The target is a ricin B lectin domain-containing protein from Herbiconiux.

Target sequence: MSQLTSLDRLPWRHGDRTHYEHGGQRYFLAASNGTTWVLGDGDTGRTLAILRVDENQGTQHWTLRGPAHDLSGESWLLLLAAV

Starting minibinder sequence: ESRRARRRAAMALVLQMHQLFIEFNSEEDEEFDRLFDRFMDAYDDDDISEEEFDKAFADFVRYFRRKMAELLAA

This is the structural model for those sequences.
Amino acid sequence: MSQLTSLDRLPWRHGDRTHYEHGGQRYFLAASNGTTWVLGDGDTGRTLAILRVDENQGTQHWTLRGPAHDLSGESWLLLLAAV
Amino acid sequence: ESRRARRRAAMALVLQMHQLFIEFNSEEDEEFDRLFDRFMDAYDDDDISEEEFDKAFADFVRYFRRKMAELLAA
């Protein structure tokens, strides 16, 4: 099981999952489409939040939204680290 | 305050519906993705009206219910 800080990239094929650990908790990231990923609980499979990217202005802006998560920034890795 | 709580409840429901949809549907569904993204945009919009938010939510739920009924009937 990889640590979050070891992830080089997000999964990119529809339905592909990457599993990782962070802060003693297991997670998965699943690609939904080219700009959207599901962040889920690695033990239960429950969806925790949605990670999205907006590239319309030539730079990437990321959001991580869910009932308990309300984060935005320029780095998806930093957003996941703040979970 | 009560508005924020209602919107968070809607988000929780939408995520549960999304989770169920992908479990029962192995193929990409462009309309589902579009309506989901519209709801997520509405959730991110601090200035959105209750009417516009409710419409984004209702449109997603309506499509979800219709597609799940089709999948379960097959």
């Amino acid at each position: 099981m990889s640590q979050l800080t070891s992830l080089d990239r997000l999964p990119w094929r529809h339905g592909d999952r990457t599993h990782y650990e962070h802060g003693g908790q297991r997670y998965f990231l699943a690609a939904s489409n080219g700009t959207t990923w599901v962040l889920g609980d690695g033990d239960t499979g429950r969806t925790l939040a949605i990670l999205r990217v907006d590239e319309n202005q030539g730079t990437q802006h990321w959001t991580l939204r869910g009932p308990a998560h309300d984060l935005s920034g320029e780095s998806w890795l930093l957003l996941l680290a703040a979970v | 305050e009560s508005r924020r709580a209602r919107r968070r409840a809607a988000m929780a429901l939408v995520l549960q519906m999304h989770q169920l949809f992908i479990e029962f549907n192995s193929e990409e569904d462009e309309e589902f993705d579009r309506l989901f993204d519209r709801f997520m945009d509405a959730y991110d919009d601090d200035d959105i009206s209750e009417e516009e938010f409710d419409k984004a939510f209702a449109d997603f739920v309506r499509y979800f219910r219709r597609k799940m009924a089709e999948l379960l009937a097959a």

All structures and binding effects described here were computed, and it would take experiments to confirm them.

## Trial 1: Two sites on helix 2

The binder mutations F36H + D44I ranked worse than the starting sequence, which remained the working design. F36 had rested against the target's I50, while D44 had formed salt bridges with its R52 and R65. The variant could not be placed reliably, so its contacts were unknown. Histidine is more polar than phenylalanine and isoleucine cannot form a salt bridge, so either mutation might have been costly.

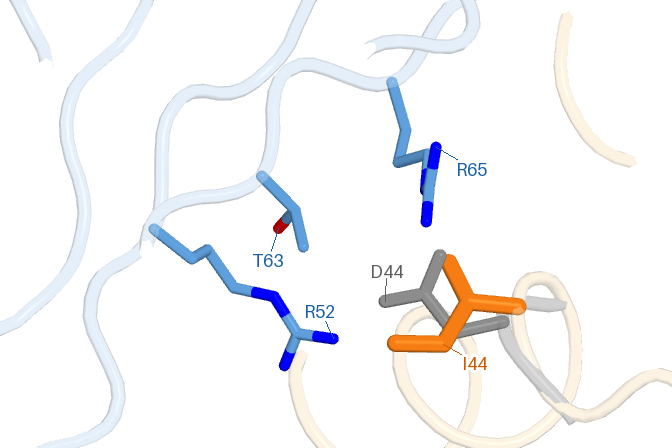
D44I overlaid on the earlier pose, with the old side chain in gray, the new one in orange, and target R52, T63 and R65 in blue. Throughout, dashed lines are the polar contacts of just the one model drawn; the text follows the consensus of the predictions, so the two can differ.

## Trial 2: Both helices and the loop

With M11V + Q19K + E28D + D37E, predicted affinity decreased sharply. M11 had lain against target R65, G66 and P67, and Q19 had hydrogen-bonded to the backbone of target T47. E28 had met the target's H14, and D37 had paired with its R52. No dependable pose emerged. Both acids kept their charge, but a change in length can put an acid out of register with its partner.

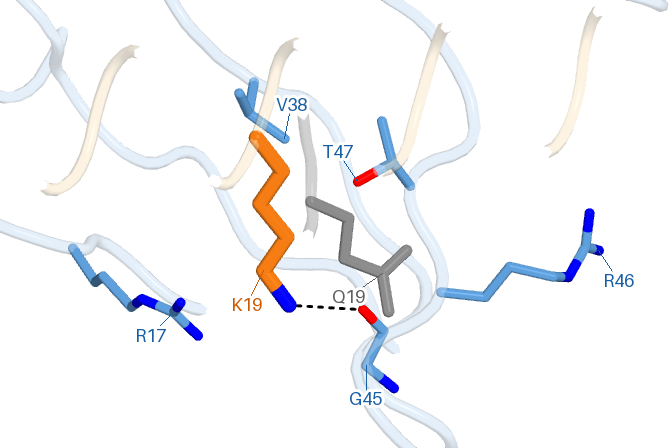
Q19K beside target R17, V38, G45, R46 and T47.

## Trial 3: Basic residues and a methionine

R8K + L15M + Q19R + F36R scored far below the working design. R8 had only grazed target P67, whereas L15 had nestled among target T47, I50 and P67. The new arrangement was uncertain, but arginines at binder positions 19 and 36 may have brought charge to places better served by nonpolar groups.

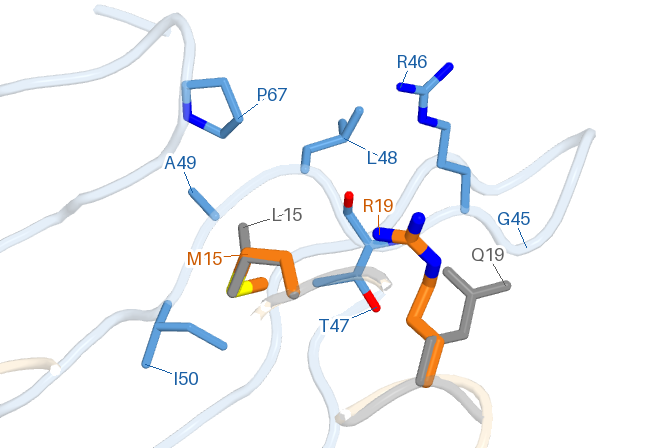
L15M + Q19R superimposed on the earlier pose, near target T47, A49, I50 and P67.

## Trial 4: Two sites on helix 1

Q16F + I22K ranked better and became the working design. Q16 had brushed target R46, yet F16 found no lasting partner. I22 had lacked a stable contact, and K22 only just reached target H14 and S32. These faint contacts did not explain the gain, and neither mutation could be credited separately.

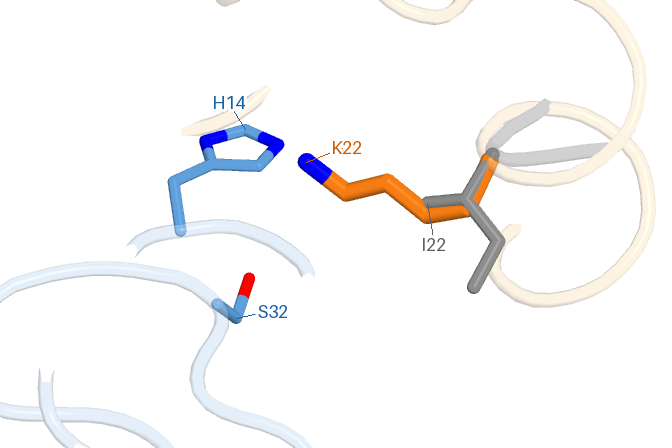
I22K next to target H14 and S32.

## Trial 5: Positions 11 and 36

The modelled interface deteriorated greatly with M11E + F36M. M11 had covered target G66 and P67, and F36 had leaned on target I50. Although the variant's position was unresolved, a plausible cost was stripping water from a glutamate to set it against proline. Flexible methionine might also have been a poor substitute for a rigid ring.

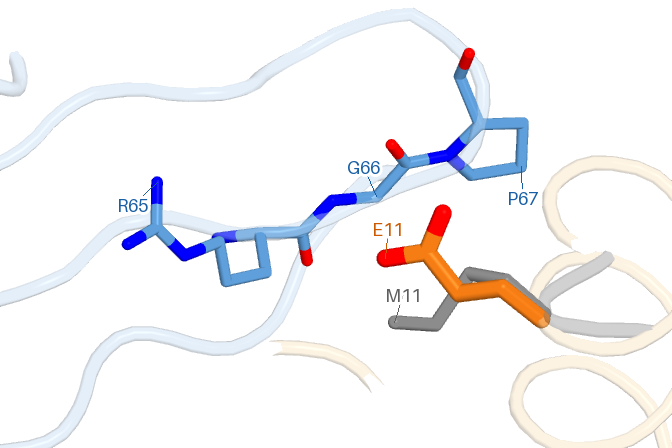
M11E mapped onto the earlier pose, with target R65, G66 and P67.

## Trial 6: Aromatics on helix 1

L15W + K22Y was predicted to destabilize the complex substantially. L15 had fitted against the target's T47, I50 and P67, while K22 had only skimmed its H14 and S32. No trustworthy placement was obtained. The bulk of tryptophan may have been incompatible with a site that accommodated leucine.

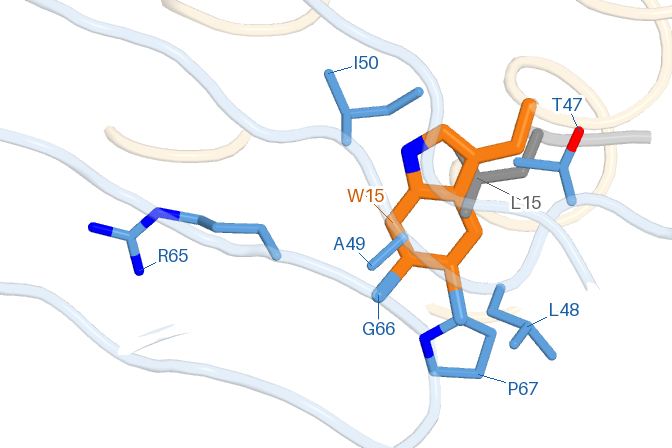
L15W among target residues including T47, A49, I50 and P67.

## Trial 7: Redistributing the acids

Q19E + S26Y + D33N + D37F ranked far worse. S26 and D33 had made only glancing contacts with the target's H14 and N33, respectively. New contacts could not be assigned, but phenylalanine cannot reproduce the salt bridge from D37 to target R52. Glutamate also lacks the hydrogen-bond donor that Q19 could offer the backbone of target T47.

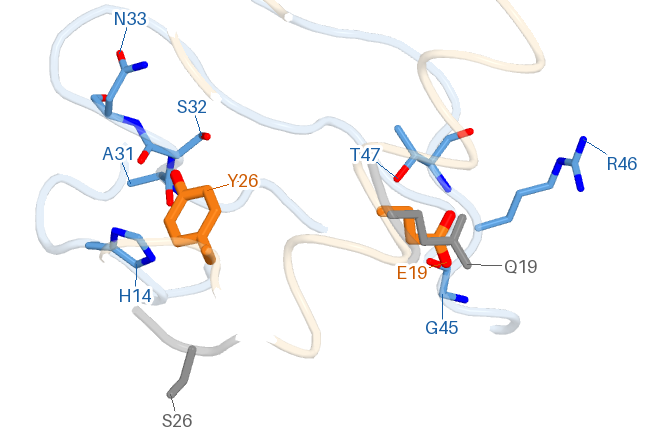
Q19E + S26Y overlaid on the earlier pose, near target H14, S32, N33 and T47.

## Trial 8: The loop and helix 2

Predicted affinity decreased steeply for S26E + E28Q + D37N + D44I. The mutations replaced E28, which had rested on target H14, and neutralized two acids that had paired with target R52, one of them also with target R65. Weaker charge complementarity was a possible cause, though there was no reliable pose to check it against.

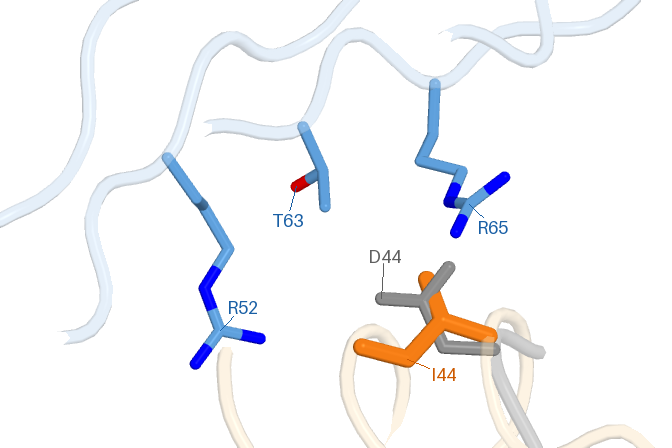
D44I alongside target R52, T63 and R65.

## Trial 9: Two mutations on each helix

The combination L15I + K22T + M40Y + D41Q scored far below the working design. M40 had lain across the target's I50, R52 and R65, and D41 had formed a salt bridge with that same R52. The variant's orientation was unclear. Tyrosine added bulk, glutamine removed a charge, and isoleucine moved the branch point of a side chain facing target I50, any of which could have disturbed the fit.

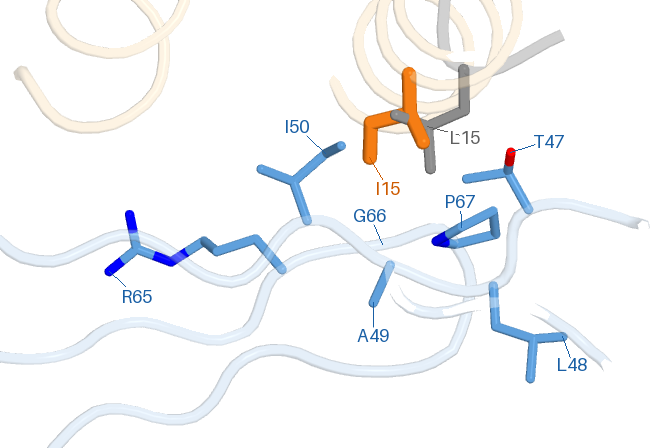
L15I with nearby target residues including T47, A49, I50 and P67.

## Trial 10: Two tyrosines

R8Y + D41Y made the modelled interface deteriorate markedly. R8 had been in marginal contact with target P67, and D41 had paired with target R52. Neither tyrosine could be located with confidence. Losing the acid or having to accommodate the rings may have been responsible.

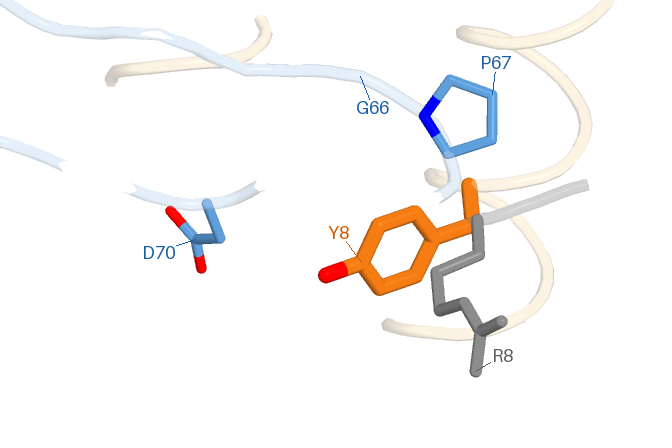
R8Y near target G66, P67 and D70.

## Trial 11: Positions 22 and 37

K22E + D37A left predicted affinity about unchanged and was not adopted. E22 grazed target H14 and S32 just as K22 had, despite its opposite charge. A37 gave up the salt bridge and scarcely reached target R52, while the binder's Y43 gained a contact with target R65. That salt bridge therefore seemed dispensable here, or at least open to compensation.

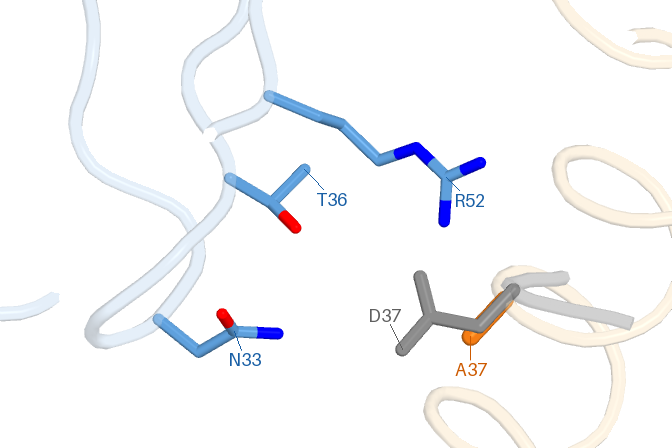
D37A beside target N33, T36 and R52.

## Trial 12: The N-terminus and helix 2

E1S + D41E ranked far worse than the working design. E1 had made no persistent contact, while D41 had formed a salt bridge with target R52. Glutamate preserves that charge, so its extra length may have mattered. However, the variant had no well-defined pose, and the old contacts did not account for so large a loss.

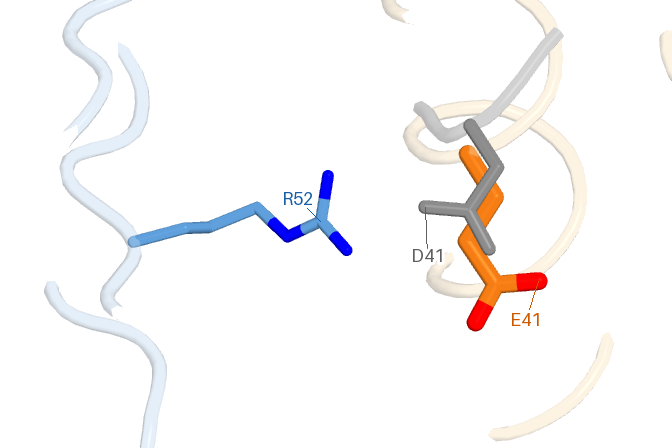
D41E with target R52.

## Trial 13: Aliphatic residues on helix 1

With Q19L + K22I, predicted affinity increased greatly, and this variant became the working design. L19 exchanged glutamine's hydrogen bond to the target backbone for packing against target F28, V38 and T47. Position 22 returned to its original isoleucine, which now settled against target S32.

The binder's other contacts shifted too. H18 gained a hydrogen bond to target S32, R8 closed in on target P67, and L15 traded the target's T47 for its A49. A12 lost its contact with target P67, and M40 its backbone hydrogen bond to target R52. Covering the hydrophobic patch at target F28 and V38 was the likeliest source of the gain, although the two mutations were not separated. Burying nonpolar surface can be worth more than a hydrogen bond that water could supply.

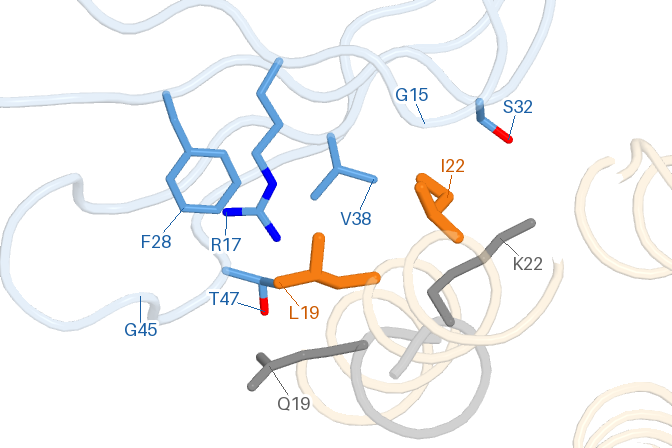
Q19L + K22I among target residues including F28, S32, V38 and T47.

## Trial 14: Positions 16, 28, 40 and 41

F16L + E28D + M40I + D41N scored below the new working design. L16, like F16, only brushed target T47. The shorter D28 lost the contacts with target H14 and N33, I40 kept the target's R52 but not its R65, and N41 lost a faint contact with target R52. Elsewhere, I22 gained a backbone hydrogen bond to target H14, while binder D33 lost its hydrogen bond to target N33. Reduced reach at positions 28 and 40 may have contributed to the decline.

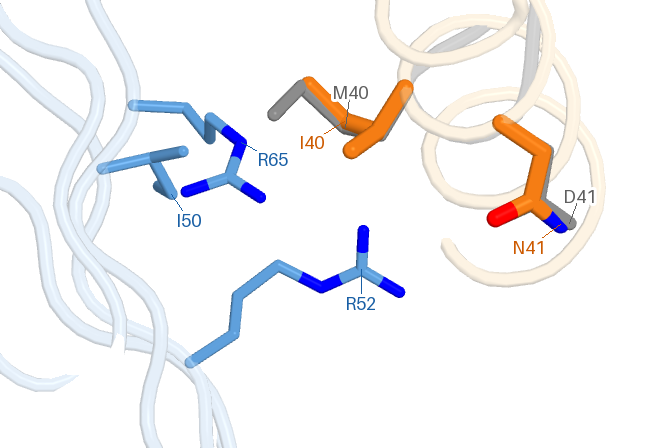
M40I + D41N near target I50, R52 and R65.

## Trial 15: Positions 15, 18, 19 and 36

L15K + H18W + L19I + F36Y was predicted to destabilize the complex severely. L15 had contacted the target's A49 and I50, H18 its S32 and V38, L19 the patch around its F28, and F36 its I50. No credible pose was found. A charge at position 15 and a much larger ring at position 18 were both plausible problems in this closely packed region.

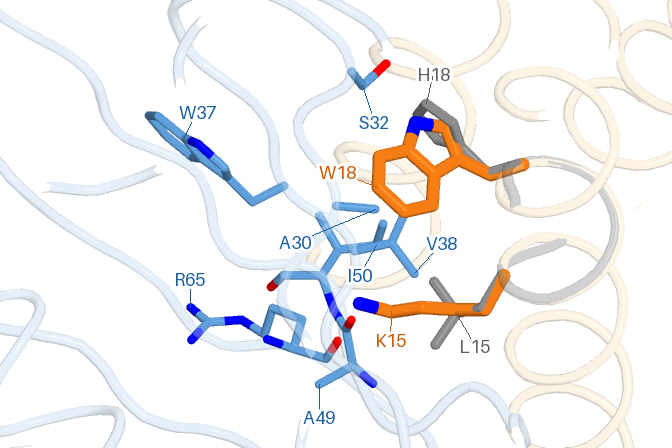
H18W + L15K superimposed on the earlier pose, near target S32, V38, A49 and I50.

## Trial 16: Position 19 and helix 2

For L19I + F36R + D37E + D44N, the modelled interface deteriorated sharply. Even so, I19 still met target F28, V38 and T47, E37 kept the salt bridge to target R52, and L15 added contacts with target T47 and P67. R36 left target I50 and hydrogen-bonded to target S32 and T36, while N44 replaced the salt bridge to target R65 with a hydrogen bond.

Since every variant lacking F36 had fared poorly, losing its ring was a reasonable suspect, though it was never tested alone. New hydrogen bonds do not necessarily repay lost hydrophobic packing.

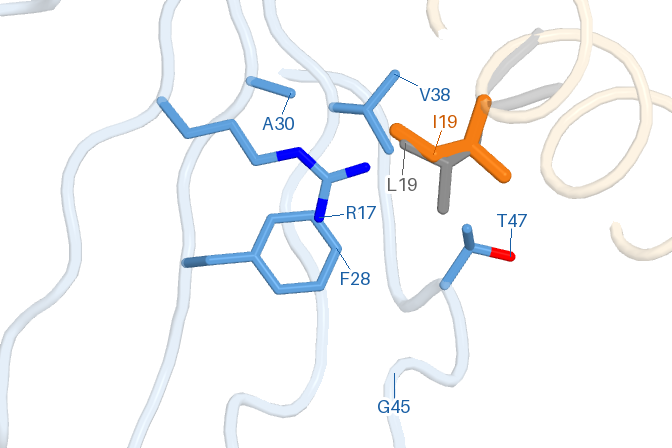
L19I beside target residues including F28, A30, V38 and T47.

## Trial 17: Early in helix 1

R8Q + M11L ranked about level with the working design, which was retained. Q8 only skimmed target P67, where R8 had packed, and L11 kept methionine's contact with target G66 but lost the one with target P67. Close coverage of this proline by these two residues thus appeared to matter little.

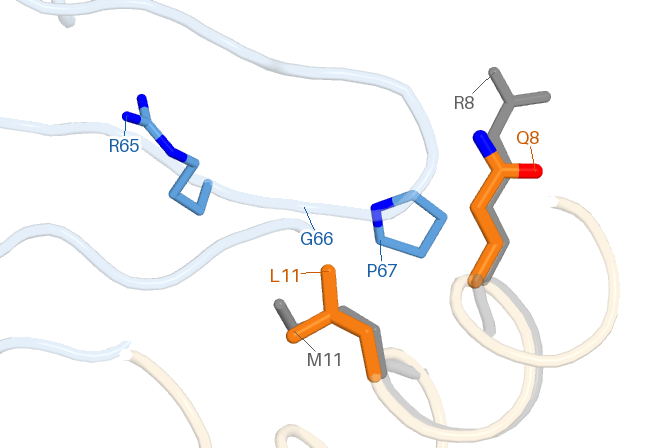
M11L + R8Q next to target R65, G66 and P67.

## Trial 18: Positions 16, 25, 28 and 44

Predicted affinity held roughly steady with F16L + N25Y + E28L + D44S, and the mutations were not carried forward. L16 still grazed target T47, Y25 preserved the backbone hydrogen bond to target H14, and L28 lay against target H14 and N33 as E28 had. This suggested that position 28 did not need a charge. S44 hydrogen-bonded to target R65 in place of the salt bridge, and M40 lost contact with that arginine. Those losses were apparently small or offset by the other changes.

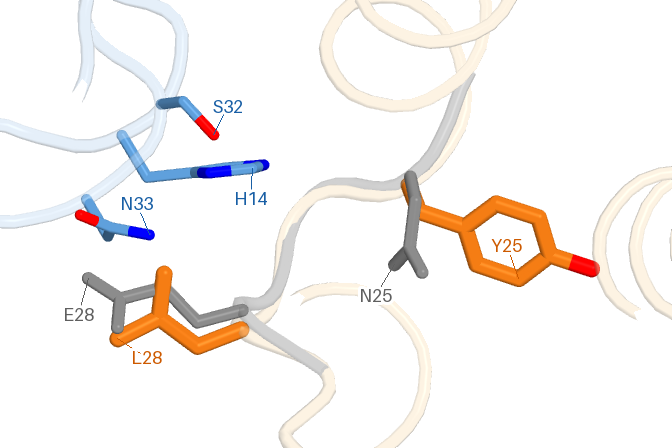
E28L + N25Y near target H14, S32 and N33.

## Trial 19: The loop and position 44

N25A + S26P + E28T + D44E scored above the working design and replaced it. The loop kept its contacts: A25 made the backbone hydrogen bond to target H14, P26 brushed that histidine, and T28 rested on target H14 and N33. E44 formed salt bridges with both R52 and R65 of the target, whereas D44 had by then paired only with the latter. M11 also gained a contact with target R65, F21 with target H14, and I22 with target A30.

Glutamate's longer reach may have helped, and proline may have stiffened the loop, but the individual contributions could not be distinguished.

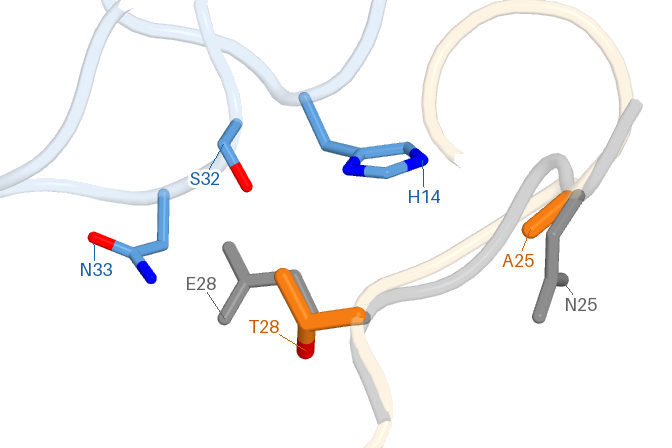
E28T + N25A alongside target H14, S32 and N33.

## The final design and the target's preferences

The best design was that of trial 19, which ranked far better than the start and had a confidently predicted interface. It carried Q16F + Q19L + N25A + S26P + E28T + D44E, with position 22 back at its original isoleucine.

Final sequence: ESRRARRRAAMALVLFMHLLFIEFAPETDEEFDRLFDRFMDAYEDDDISEEEFDKAFADFVRYFRRKMAELLAA

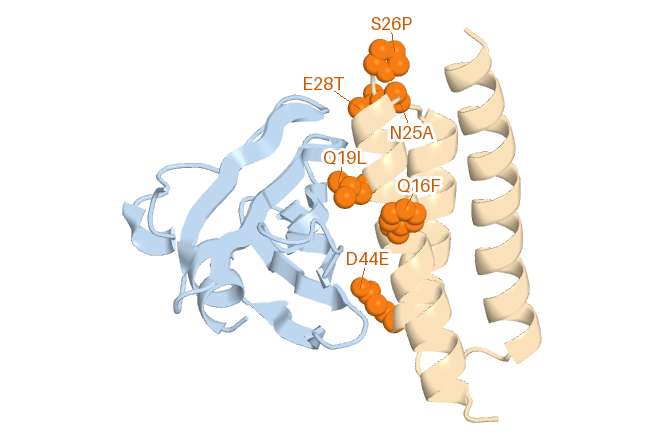
The whole final complex, with the target in pale blue, the binder in pale orange, and side chains that differ from the start as orange spheres.

The predictions favored a hydrophobic centre on the binder: L19 against the target's F28, V38 and T47, I22 against its A30, S32 and V38, and L15 and F36 around its I50. Beside them, H18 supplied a hydrogen bond to target S32. Every variant that replaced L15, L19 or F36 ranked lower, even with a similar side chain, although all carried other mutations too.

Facing target R52 and R65, the predictions favored methionine at binder position 40 flanked by acids, with E44 reaching both arginines. Variants with a small neutral residue at position 37 or 44 held level, whereas all those replacing D41 fell, for reasons the contacts did not settle. At the edges, the binder loop met target H14 through a backbone hydrogen bond at position 25 and packing at position 28, where glutamate, leucine and threonine all made contact. Binder position 11 accommodated methionine or leucine near target G66.

On this evidence from combined mutations, the predictions favored avoiding charge at binder positions 11, 15, 19 and 36, larger aromatics at 15, 18 and 40, a short aspartate at 28, and isoleucine in place of the acid at 44.